# An antibody Fv against a YchJ-like NTF2-like domain

This site poses a mixed chemical problem: a binder must cover aromatic and aliphatic side chains while accommodating the charged groups and exposed backbone beside them. The target is a YchJ-like middle NTF2-like domain-containing protein from Gammaproteobacteria. All structures and binding outcomes described here come from computation, not experiment.

Target sequence: MLKEVYCPCTQERLYHNCCQPYHNYTKRPNSAEQLMRSRYSAYALNLIDYIIKTWDPSTCPHFSTNKTHNTQWVKLIINRSWENKATHEAFVDFDAFYEQEGQMHRMHEISRFTKKDGGWLYLDGKVS

Starting Fv: VH: EVQLVQSGAEVKKPGESLKISCKGSGYDFLNSRVGWVRQMPGKGLEWMGVILPGSDNTRYSPSFQGQVTISADKSISTAYLQWSSLKASDTAMYYCARLPLVSSFGFPYDEEEVWGKGTTVTVSS VL: QSVLTQPPSASGTPGQRVTISCSGSSSFDIFISLYWYQQLPGTAPKLFIYRGDERPSGVPDRFSGSKSGTSASLAISGLRSEDEADYYCAARPSSSGPGVFGTGTKVTVL

A model of the two together, with the target as the first chain:
């Protein structure tokens, strides 16, 4: 019997009803916040193809097939999101928490997203 | 160790073409930006433009758009700055700089910014 | 893009505190990061402050940065003769675009 698992982005909704449709490409995020949540879940689940496909090509790093991502993401808190319709940009202010050597660490970012023909894409962020 | 090695000094005449280089080592060339900076004799620093070699995405400062070409050869980890027709006002020191790519989450943040030693370009008749 | 204005010069005696201002015409927002560079005579610039107030490894803690609104400031505490150099502020967008340098300040140690 397969156990249902909670989605990493909220821990309150089951994965199959939250981010899995985005990761399977059966649905497309309708907002920068939805995209950001789905990208966080992809990082937590090491779904590199999804991270690349949702990244603006002008800023997307080159991913090596020989590197693995070791960060253990534990929790996401979305503080705020907003849109600038004049520039076709959107923003998500969040805290993400990861565990390293038995200690909890916090990352804060304000992410910027652009909307293009294929939907929302991650552009860049200010980390603090 | 992160290093940027710039090509040697150039003495040119107005109207000649020129391509100077900036070879990087000790870091992930495809995942860092390379910026070019001009410093005219006795003057301040001016950003000319930036390239992300992994995508060939290039952005120019307005005053340099159409005046120079920035490019990269990924196979030899080298960025270039190129003029099709030099002017006497192009006489300057030209620096390249490795600028870390700030990305969300899953990338380790590498804040190391490293500069080349510069290439002197002299354009005179 | 905005011009970043710095005083042309600043001076102090060894051990004093010197402060250099950097003023723009628009606010330093979250997607335009502020940087400070030291340039010793005949050498390439070296990054001393990034994100307004952070120091790269190897930069002494007597160098500090701050920012508020449209202005920013570099402070050098415990001034030493080796600090005699040109100092530039710079604003760079977090995207892949280039930035703008300030007008530069020559610091003289008396």
């Amino acid at each position: 019997m397969l156990k249902e698992v909670y989605c990493p982005c909220t821990q309150e909704r089951l994965y199959h009803n939250c981010c899995q449709p985005y990761h399977n490409y059966t649905k497309r995020p309708n907002s920068a916040e939805q995209l950001m949540r789905s990208r966080y879940s992809a990082y937590a689940l090491n779904l590199i193809d999804y991270i690349i496909k949702t990244w603006d090509p002008s800023t997307c790093p080159h991913f090596s097939t020989n590197k693995t991502h070791n960060t253990q993401w534990v929790k996401l808190i979305i503080n705020r999101s907003w849109e600038n319709k004049a520039t076709h940009e959107a923003f998500v202010d969040f805290d993400a928490f990861y565990e390293q050597e038995g200690q909890m660490h916090r990352m804060h970012e304000i992410s910027r997203f652009t909307k293009k023909d294929g939907g929302w894409l991650y552009l860049d962020g200010k980390v603090s | 160790e992160v290093q940027l090695v710039q090509s040697g000094a150039e003495v040119k005449k107005p109207g000649e073409s020129l391509k100077i280089s900036c070879k990087g080592s000790g870091y992930d060339f495809l995942n860092s930006r390379v910026g070019w900076v001009r410093q005219m004799p006795g003057k301040g620093l001016e950003w000319m433009g930036v390239i992300l070699p992994g995508s060939d995405n290039t952005r120019y400062s307005p005053s340099f758009q159409g005046q120079v070409t920035i490019s990269a050869d990924k196979s030899i980890s080298t960025a270039y700055l190129q003029w099709s027709s030099l002017k006497a006002s192009d006489t300057a020191m030209y620096y390249c700089a490795r600028l870390p790519l700030v990305s969300s989450f899953g990338f380790p943040y590498d804040e190391e910014e490293v500069w080349g030693k510069g290439t002197t370009v002299t354009v005179s008749s | 893009q905005s011009v970043l204005t710095q005083p042309p010069s600043a001076s102090g005696t060894p051990g004093q505190r010197v402060t250099i201002s950097c003023s723009g015409s628009s606010s330093f927002d979250i997607f335009i990061s502020l940087y400070w560079y030291q340039q010793l005579p005949g050498t390439a610039p070296k990054l001393f402050i990034y994100r307004g107030d952070e120091r790269p490894s190897g930069v002494p803690d007597r160098f500090s940065g701050s920012k508020s609104g449209t202005s920013a400031s570099l402070a050098i505490s415990g001034l030493r003769s080796e600090d005699e150099a040109d100092y530039y502020c710079a604003a760079r967008p977090s995207s892949s675009g280039p930035g703008v340098f300030g007008t530069g300040t020559k610091v003289t140690v008396l």

Numbering is sequential along each chain, and binder residues are marked VH or VL. Each variant is compared with the baseline, the best design up to that point.

## The VH loops and their VL neighbours

VH F107→I, in CDR-H3, is predicted to weaken binding. The phenylalanine rests against target F63, whereas the variant has no reliable pose. Losing the ring may matter in this version of the loop.

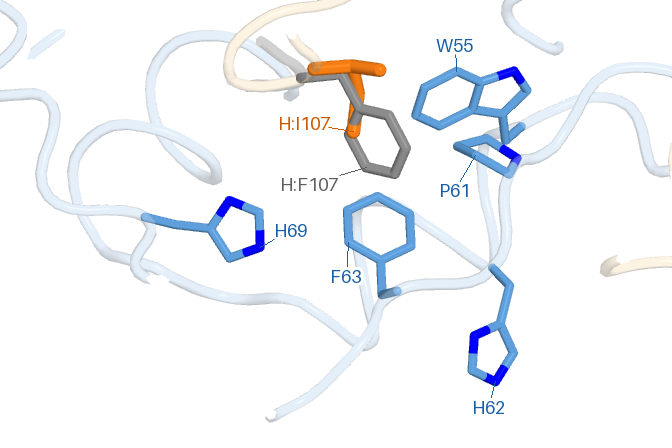
VH F107→I near target W55, P61 and F63, with the old side chain gray, the new one orange and target residues blue. Throughout, dashed lines are the polar contacts of just the one model drawn; the description keeps to bonds found in a majority of the models.

With VH N31→D in CDR-H1, the Fv is less likely to bind, by the model. The asparagine lies against target P61 and H62 and hydrogen-bonds to the H62 backbone. The variant cannot be placed confidently, perhaps because aspartate adds charge and lacks the amide's hydrogen-bond donor.

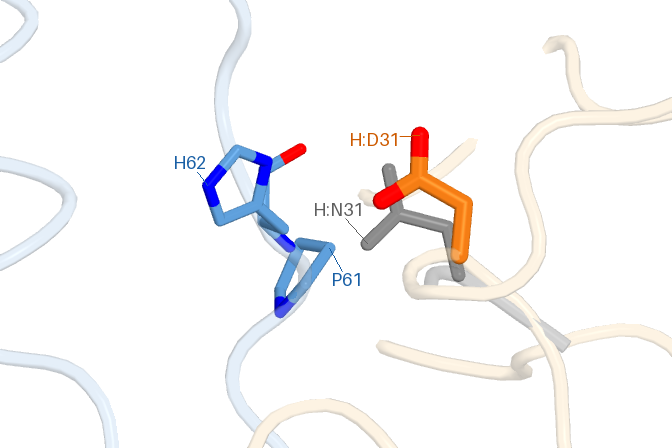
VH N31→D, overlaid on the baseline pose, beside target P61 and H62.

Combining VH R59→A with VH F107→S is predicted to weaken binding. VH R59, in CDR-H2, only grazes target S58, while serine removes the ring that meets target F63. No dependable pose emerges, and the two effects cannot be separated.

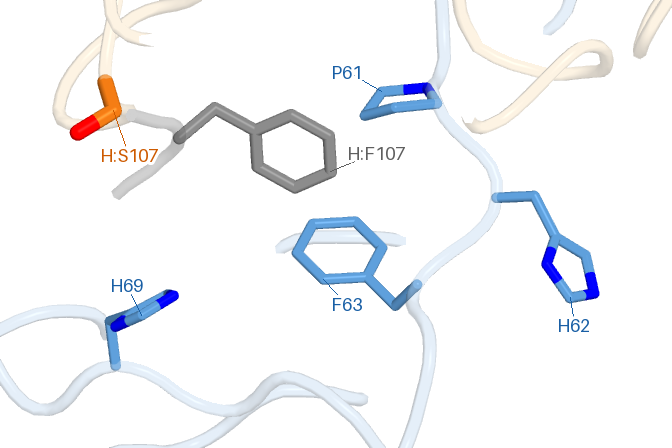
VH F107→S near target P61, H62 and F63.

VH F105→A with VL S95→Y also lowers the predicted likelihood of binding. VH F105 fills a pocket lined by target M36, Y40, Y43, W73, F94, A96 and M107, which alanine would leave largely empty. VL S95, in CDR-L3, hydrogen-bonds through its backbone to target D124. Either substitution could account for the uncertain pose.

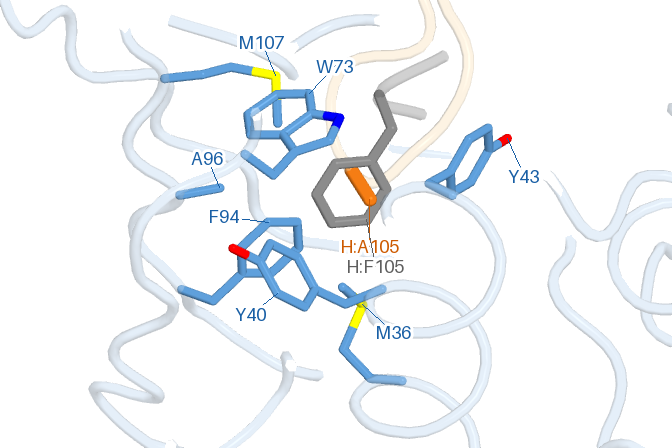
VH F105→A among target M36, Y40, Y43, W73 and F94.

Weaker binding is predicted for VH S103→T, VL I30→R and VL S95→F together. The original residues touch target W55, I110 and D124, respectively. Every replacement is larger, so crowding is plausible, but there is no trustworthy pose to confirm it.

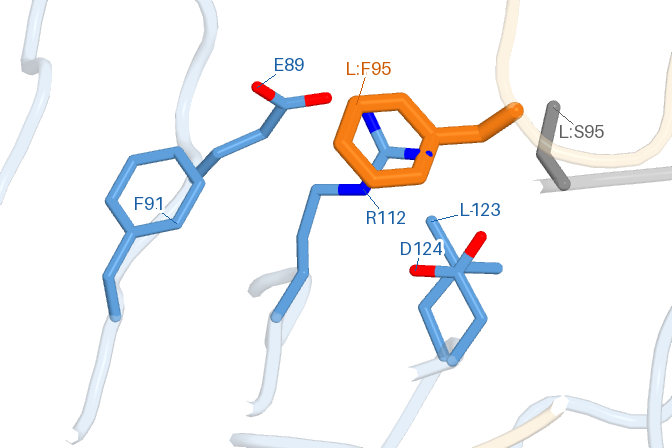
VL S95→F, overlaid on the baseline pose, near target R112, L123 and D124.

The CDR-H3 substitutions VH L101→M, S104→I and G106→T make binding less likely, by the model. In the baseline, VH L101 meets target P61, VH S104 makes backbone hydrogen bonds to target Y43 and Y122, and VH G106 skims Y43. Branched residues on both sides of VH F105 may distort the loop, although the variant's placement is unresolved.

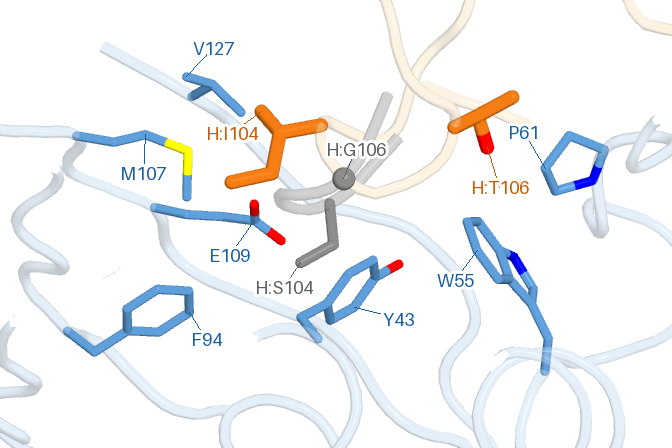
VH S104→I and G106→T, overlaid on the baseline pose, near target Y43, W55 and E109.

VH F107→D plus VL I30→L is predicted to weaken binding. One puts a charge where a ring meets target F63, and the other reshapes the CDR-L1 contact with target I110. The charge seems the harsher change, but neither is isolated and the pose is unreliable.

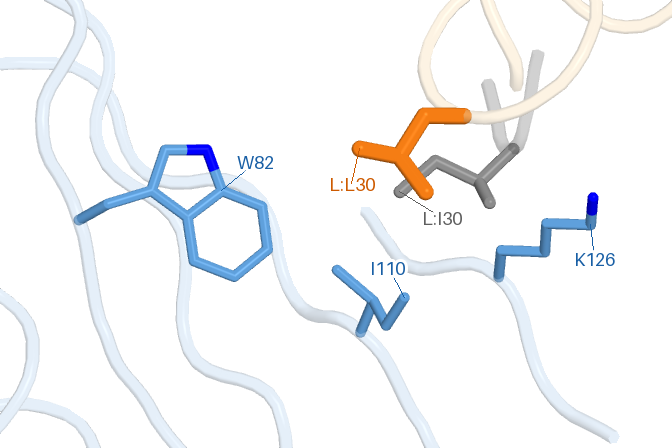
VL I30→L near target W82, I110 and K126.

## CDR-H2, CDR-H3 and CDR-L1

Together, VH N57→V, S103→P and F107→I are predicted to strengthen binding. VH V57 keeps the contact with target S58. VH P103 leaves target W55 and brushes G125 and V127, while VH I107 lies against W55 in place of F63. VH S104 also gains a hydrogen bond to target Y122.

Because VH F107→I alone is unfavorable, its effect evidently depends on context. Proline may shape the loop so that isoleucine can reach the tryptophan. All three substitutions enter the baseline.

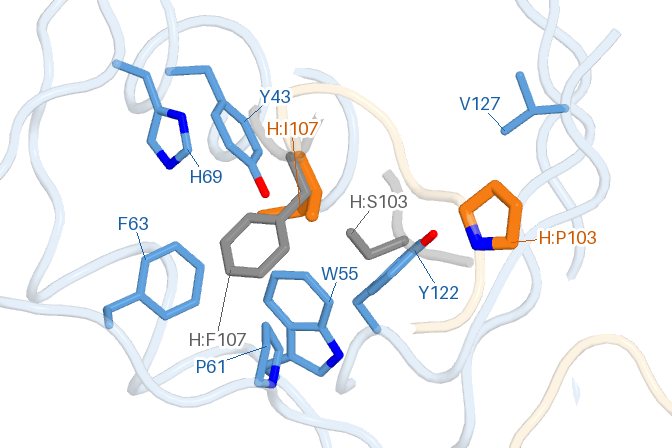
VH F107→I and S103→P near target W55, F63, Y122 and V127.

VH L101→M with VL S33→D is predicted to strengthen binding greatly. Methionine retains the contact with target P61. VL S33 has no stable partner, whereas the aspartate forms a salt bridge with target K126. This charge pair is the most visible explanation, though methionine may contribute. Both are carried forward.

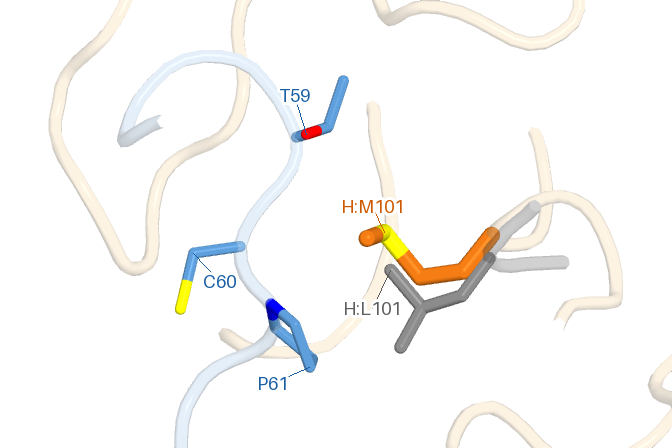
VH L101→M beside target T59, C60 and P61.

After VH L52→I in CDR-H2, the Fv is much less likely to bind, by the model. Leucine sits against target T59, but isoleucine only grazes S58 and T59. VH S104 also trades its hydrogen bond to target Y122 for simple packing. Branching closer to the backbone appears to fit this target loop poorly.

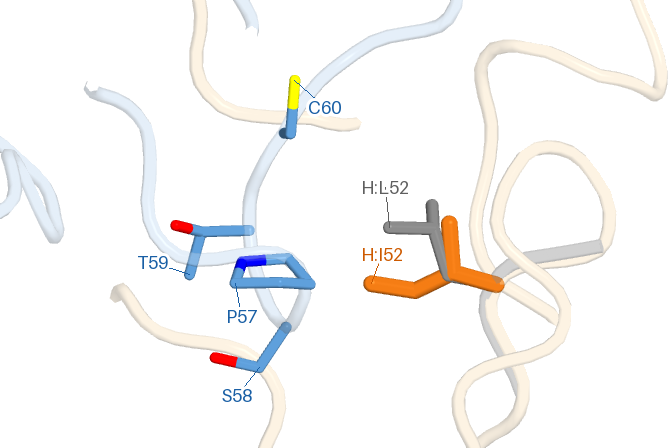
VH L52→I beside target P57, S58 and T59.

VH S104→T with VL I30→R is predicted to weaken binding sharply. Threonine contacts target W55 and Y122, giving up serine's hydrogen bond to Y122 and its contact with G125. Arginine still touches target I110 and adds a backbone hydrogen bond with K126.

Elsewhere, VL R51 bonds to the target V127 backbone, VH V57 loses target P57, and VL K67 approaches the like-charged target K126. Repulsion and a disturbed CDR-H3 may outweigh the new bonds.

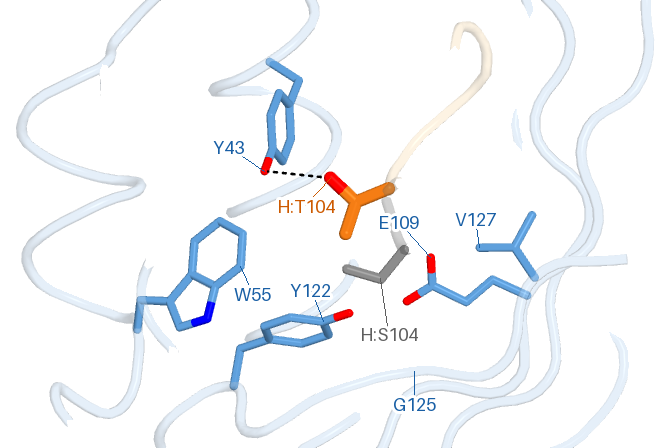
VH S104→T near target W55, Y122 and G125.

## CDR-L3 beside the target strand

VL S95→A leaves predicted binding essentially unchanged. The backbone hydrogen bond to target D124 gives way to contact with L123. VL S94 and VH S104 lose their hydrogen bonds to target D124 and Y122, and VH F105 loses target M36.

In exchange, VH P103 forms a backbone hydrogen bond with target G125, VH V102 meets T59, and VH S104 rests on Y122. These shifts appear to cancel, and the baseline keeps serine.

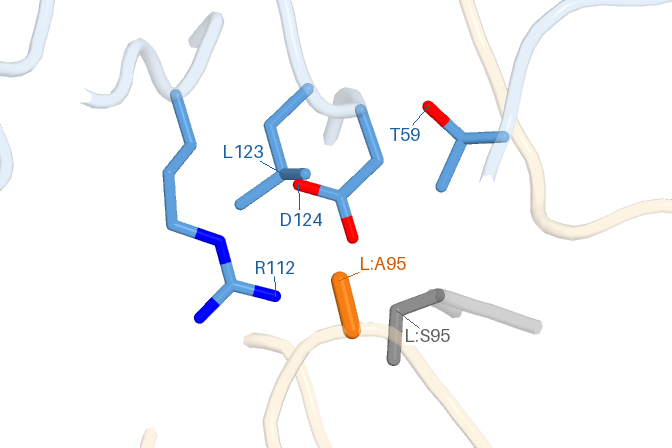
VL S95→A near target R112, L123 and D124.

VL S95→Y, on its own, makes binding far less likely, by the model. Tyrosine lies against target D124 without the backbone hydrogen bond, and VH F105 loses target M36. Alanine incurs both losses harmlessly, so bulk or the lack of compensating contacts is the likelier cause.

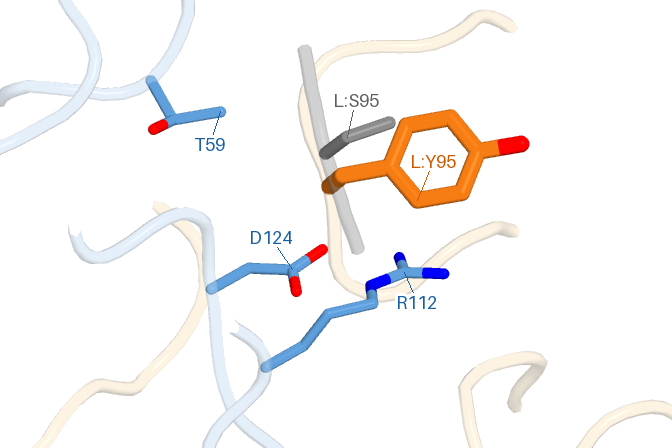
VL S95→Y near target T59, R112 and D124.

## The CDR-H3 loop and the surrounding rim

A large drop in predicted binding follows VH L30→M with VH G106→T. Methionine preserves the CDR-H1 contact with target H62. Glycine only skims target Y43 and W55, whereas threonine presses against Y43 and hydrogen-bonds to it. However, VH V57 loses target P57 and VH S104 loses its bond to target Y122. The loop may need glycine's flexibility, but an effect of methionine cannot be excluded.

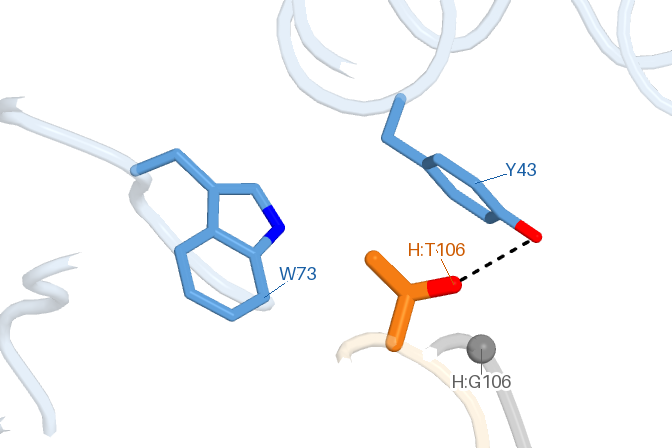
VH G106→T near target Y43 and W73.

VH V102→T is predicted to strengthen binding. Neither residue touches the target consistently, so contacts do not explain the gain. A hydroxyl in place of a methyl may suit solvent exposure or the loop's shape. The substitution joins the baseline.

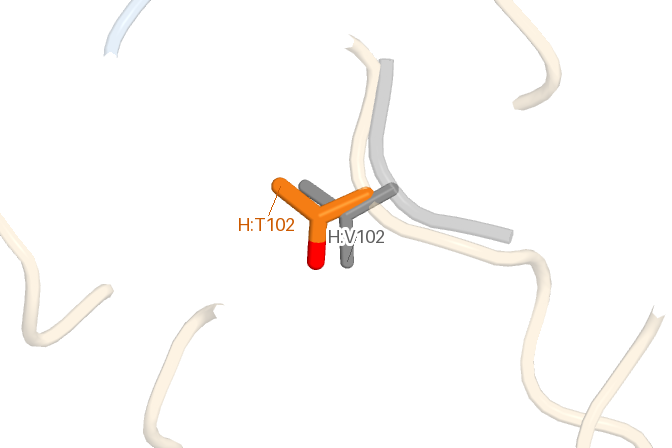
VH V102→T, with no target residue close enough to be shown.

With VH G106→P, VL F31→I and VL S96→G, the model rates binding as much less likely. Proline restricts a glycine position near target Y43, W55 and P61. Isoleucine removes a ring lying on target F91, R112 and G125, and glycine removes the side chain beside target S58. No reliable pose remains, and any of them could be responsible.

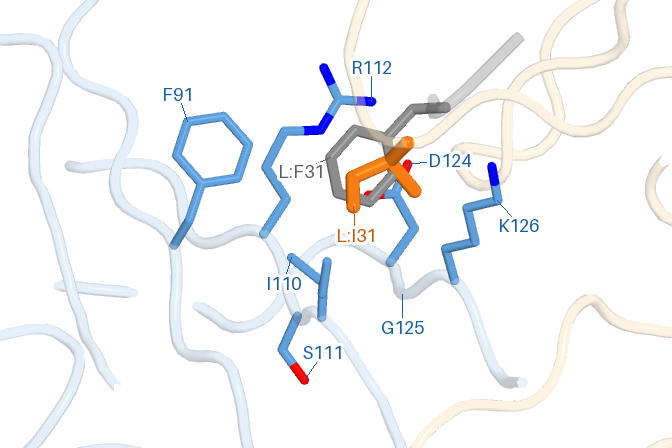
VL F31→I near target F91, R112 and G125.

VL S94→Y is predicted to weaken binding substantially. Serine hydrogen-bonds to target D124, while tyrosine spreads across D124, G125 and K126. The salt bridge from VL D33 to K126 disappears, as do the contacts of VH M101 with target P61 and VH S104 with G125. The ring probably displaces more useful interactions than it supplies.

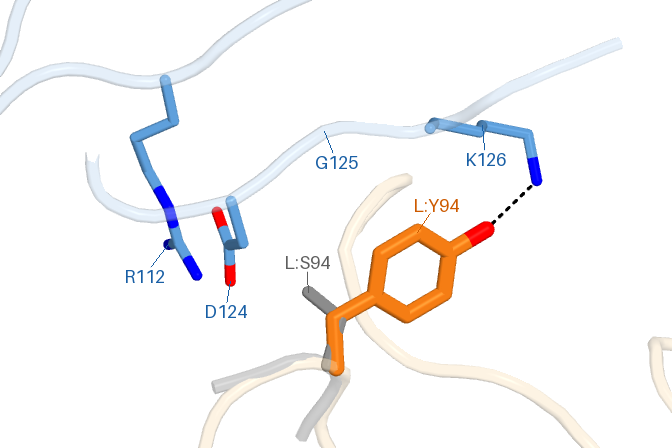
VL S94→Y near target D124, G125 and K126.

## What the target asks of a binder

The best design carries VH N57→V, L101→M, V102→T, S103→P and F107→I, plus VL S33→D. It has a confidently modelled interface and is far more likely to bind than the starting Fv, by the model.

Final Fv: VH: EVQLVQSGAEVKKPGESLKISCKGSGYDFLNSRVGWVRQMPGKGLEWMGVILPGSDVTRYSPSFQGQVTISADKSISTAYLQWSSLKASDTAMYYCARLPMTPSFGIPYDEEEVWGKGTTVTVSS VL: QSVLTQPPSASGTPGQRVTISCSGSSSFDIFIDLYWYQQLPGTAPKLFIYRGDERPSGVPDRFSGSKSGTSASLAISGLRSEDEADYYCAARPSSSGPGVFGTGTKVTVL

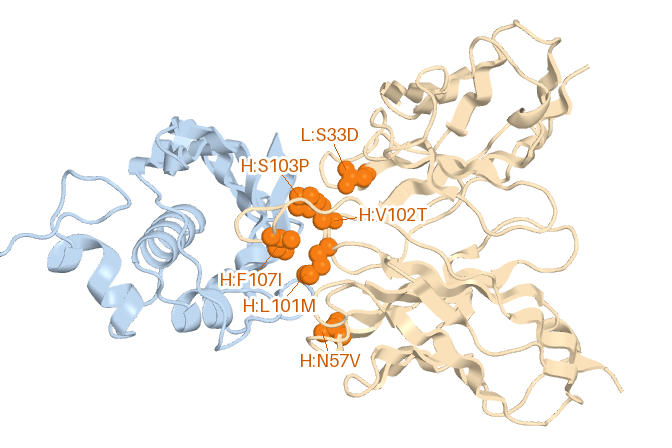
The final complex, with the target pale blue, the binder pale orange and side chains that differ from the start as orange spheres.

The predictions favor an aromatic residue at VH 105, in the pocket formed by target M36, Y40, Y43, W73, F94 and M107. Its neighbours in the best design are small, VH S104 and G106, although neither is varied alone. VH I107 covers target W55 and P61 but is favored only in the combination that includes VH P103 and V57. Threonine is preferred to valine at VH 102.

Along the target loop from P57 to H62, the model favors leucine at VH 52 and a neutral amide at VH 31, with VH L30 and M101 adding nonpolar contact. VH D28 pairs with target K67, an interaction no substitution tests.

On the target strands, the favored arrangement has nonpolar VL I30 and F31 against I110 and F91, an acidic VL 33 opposite K126, and small residues at VL 94 and 95 beside D124. The predictions argue against bulky rings at those two positions and, less conclusively, against positive charge near target K126 or larger side chains flanking VH F105.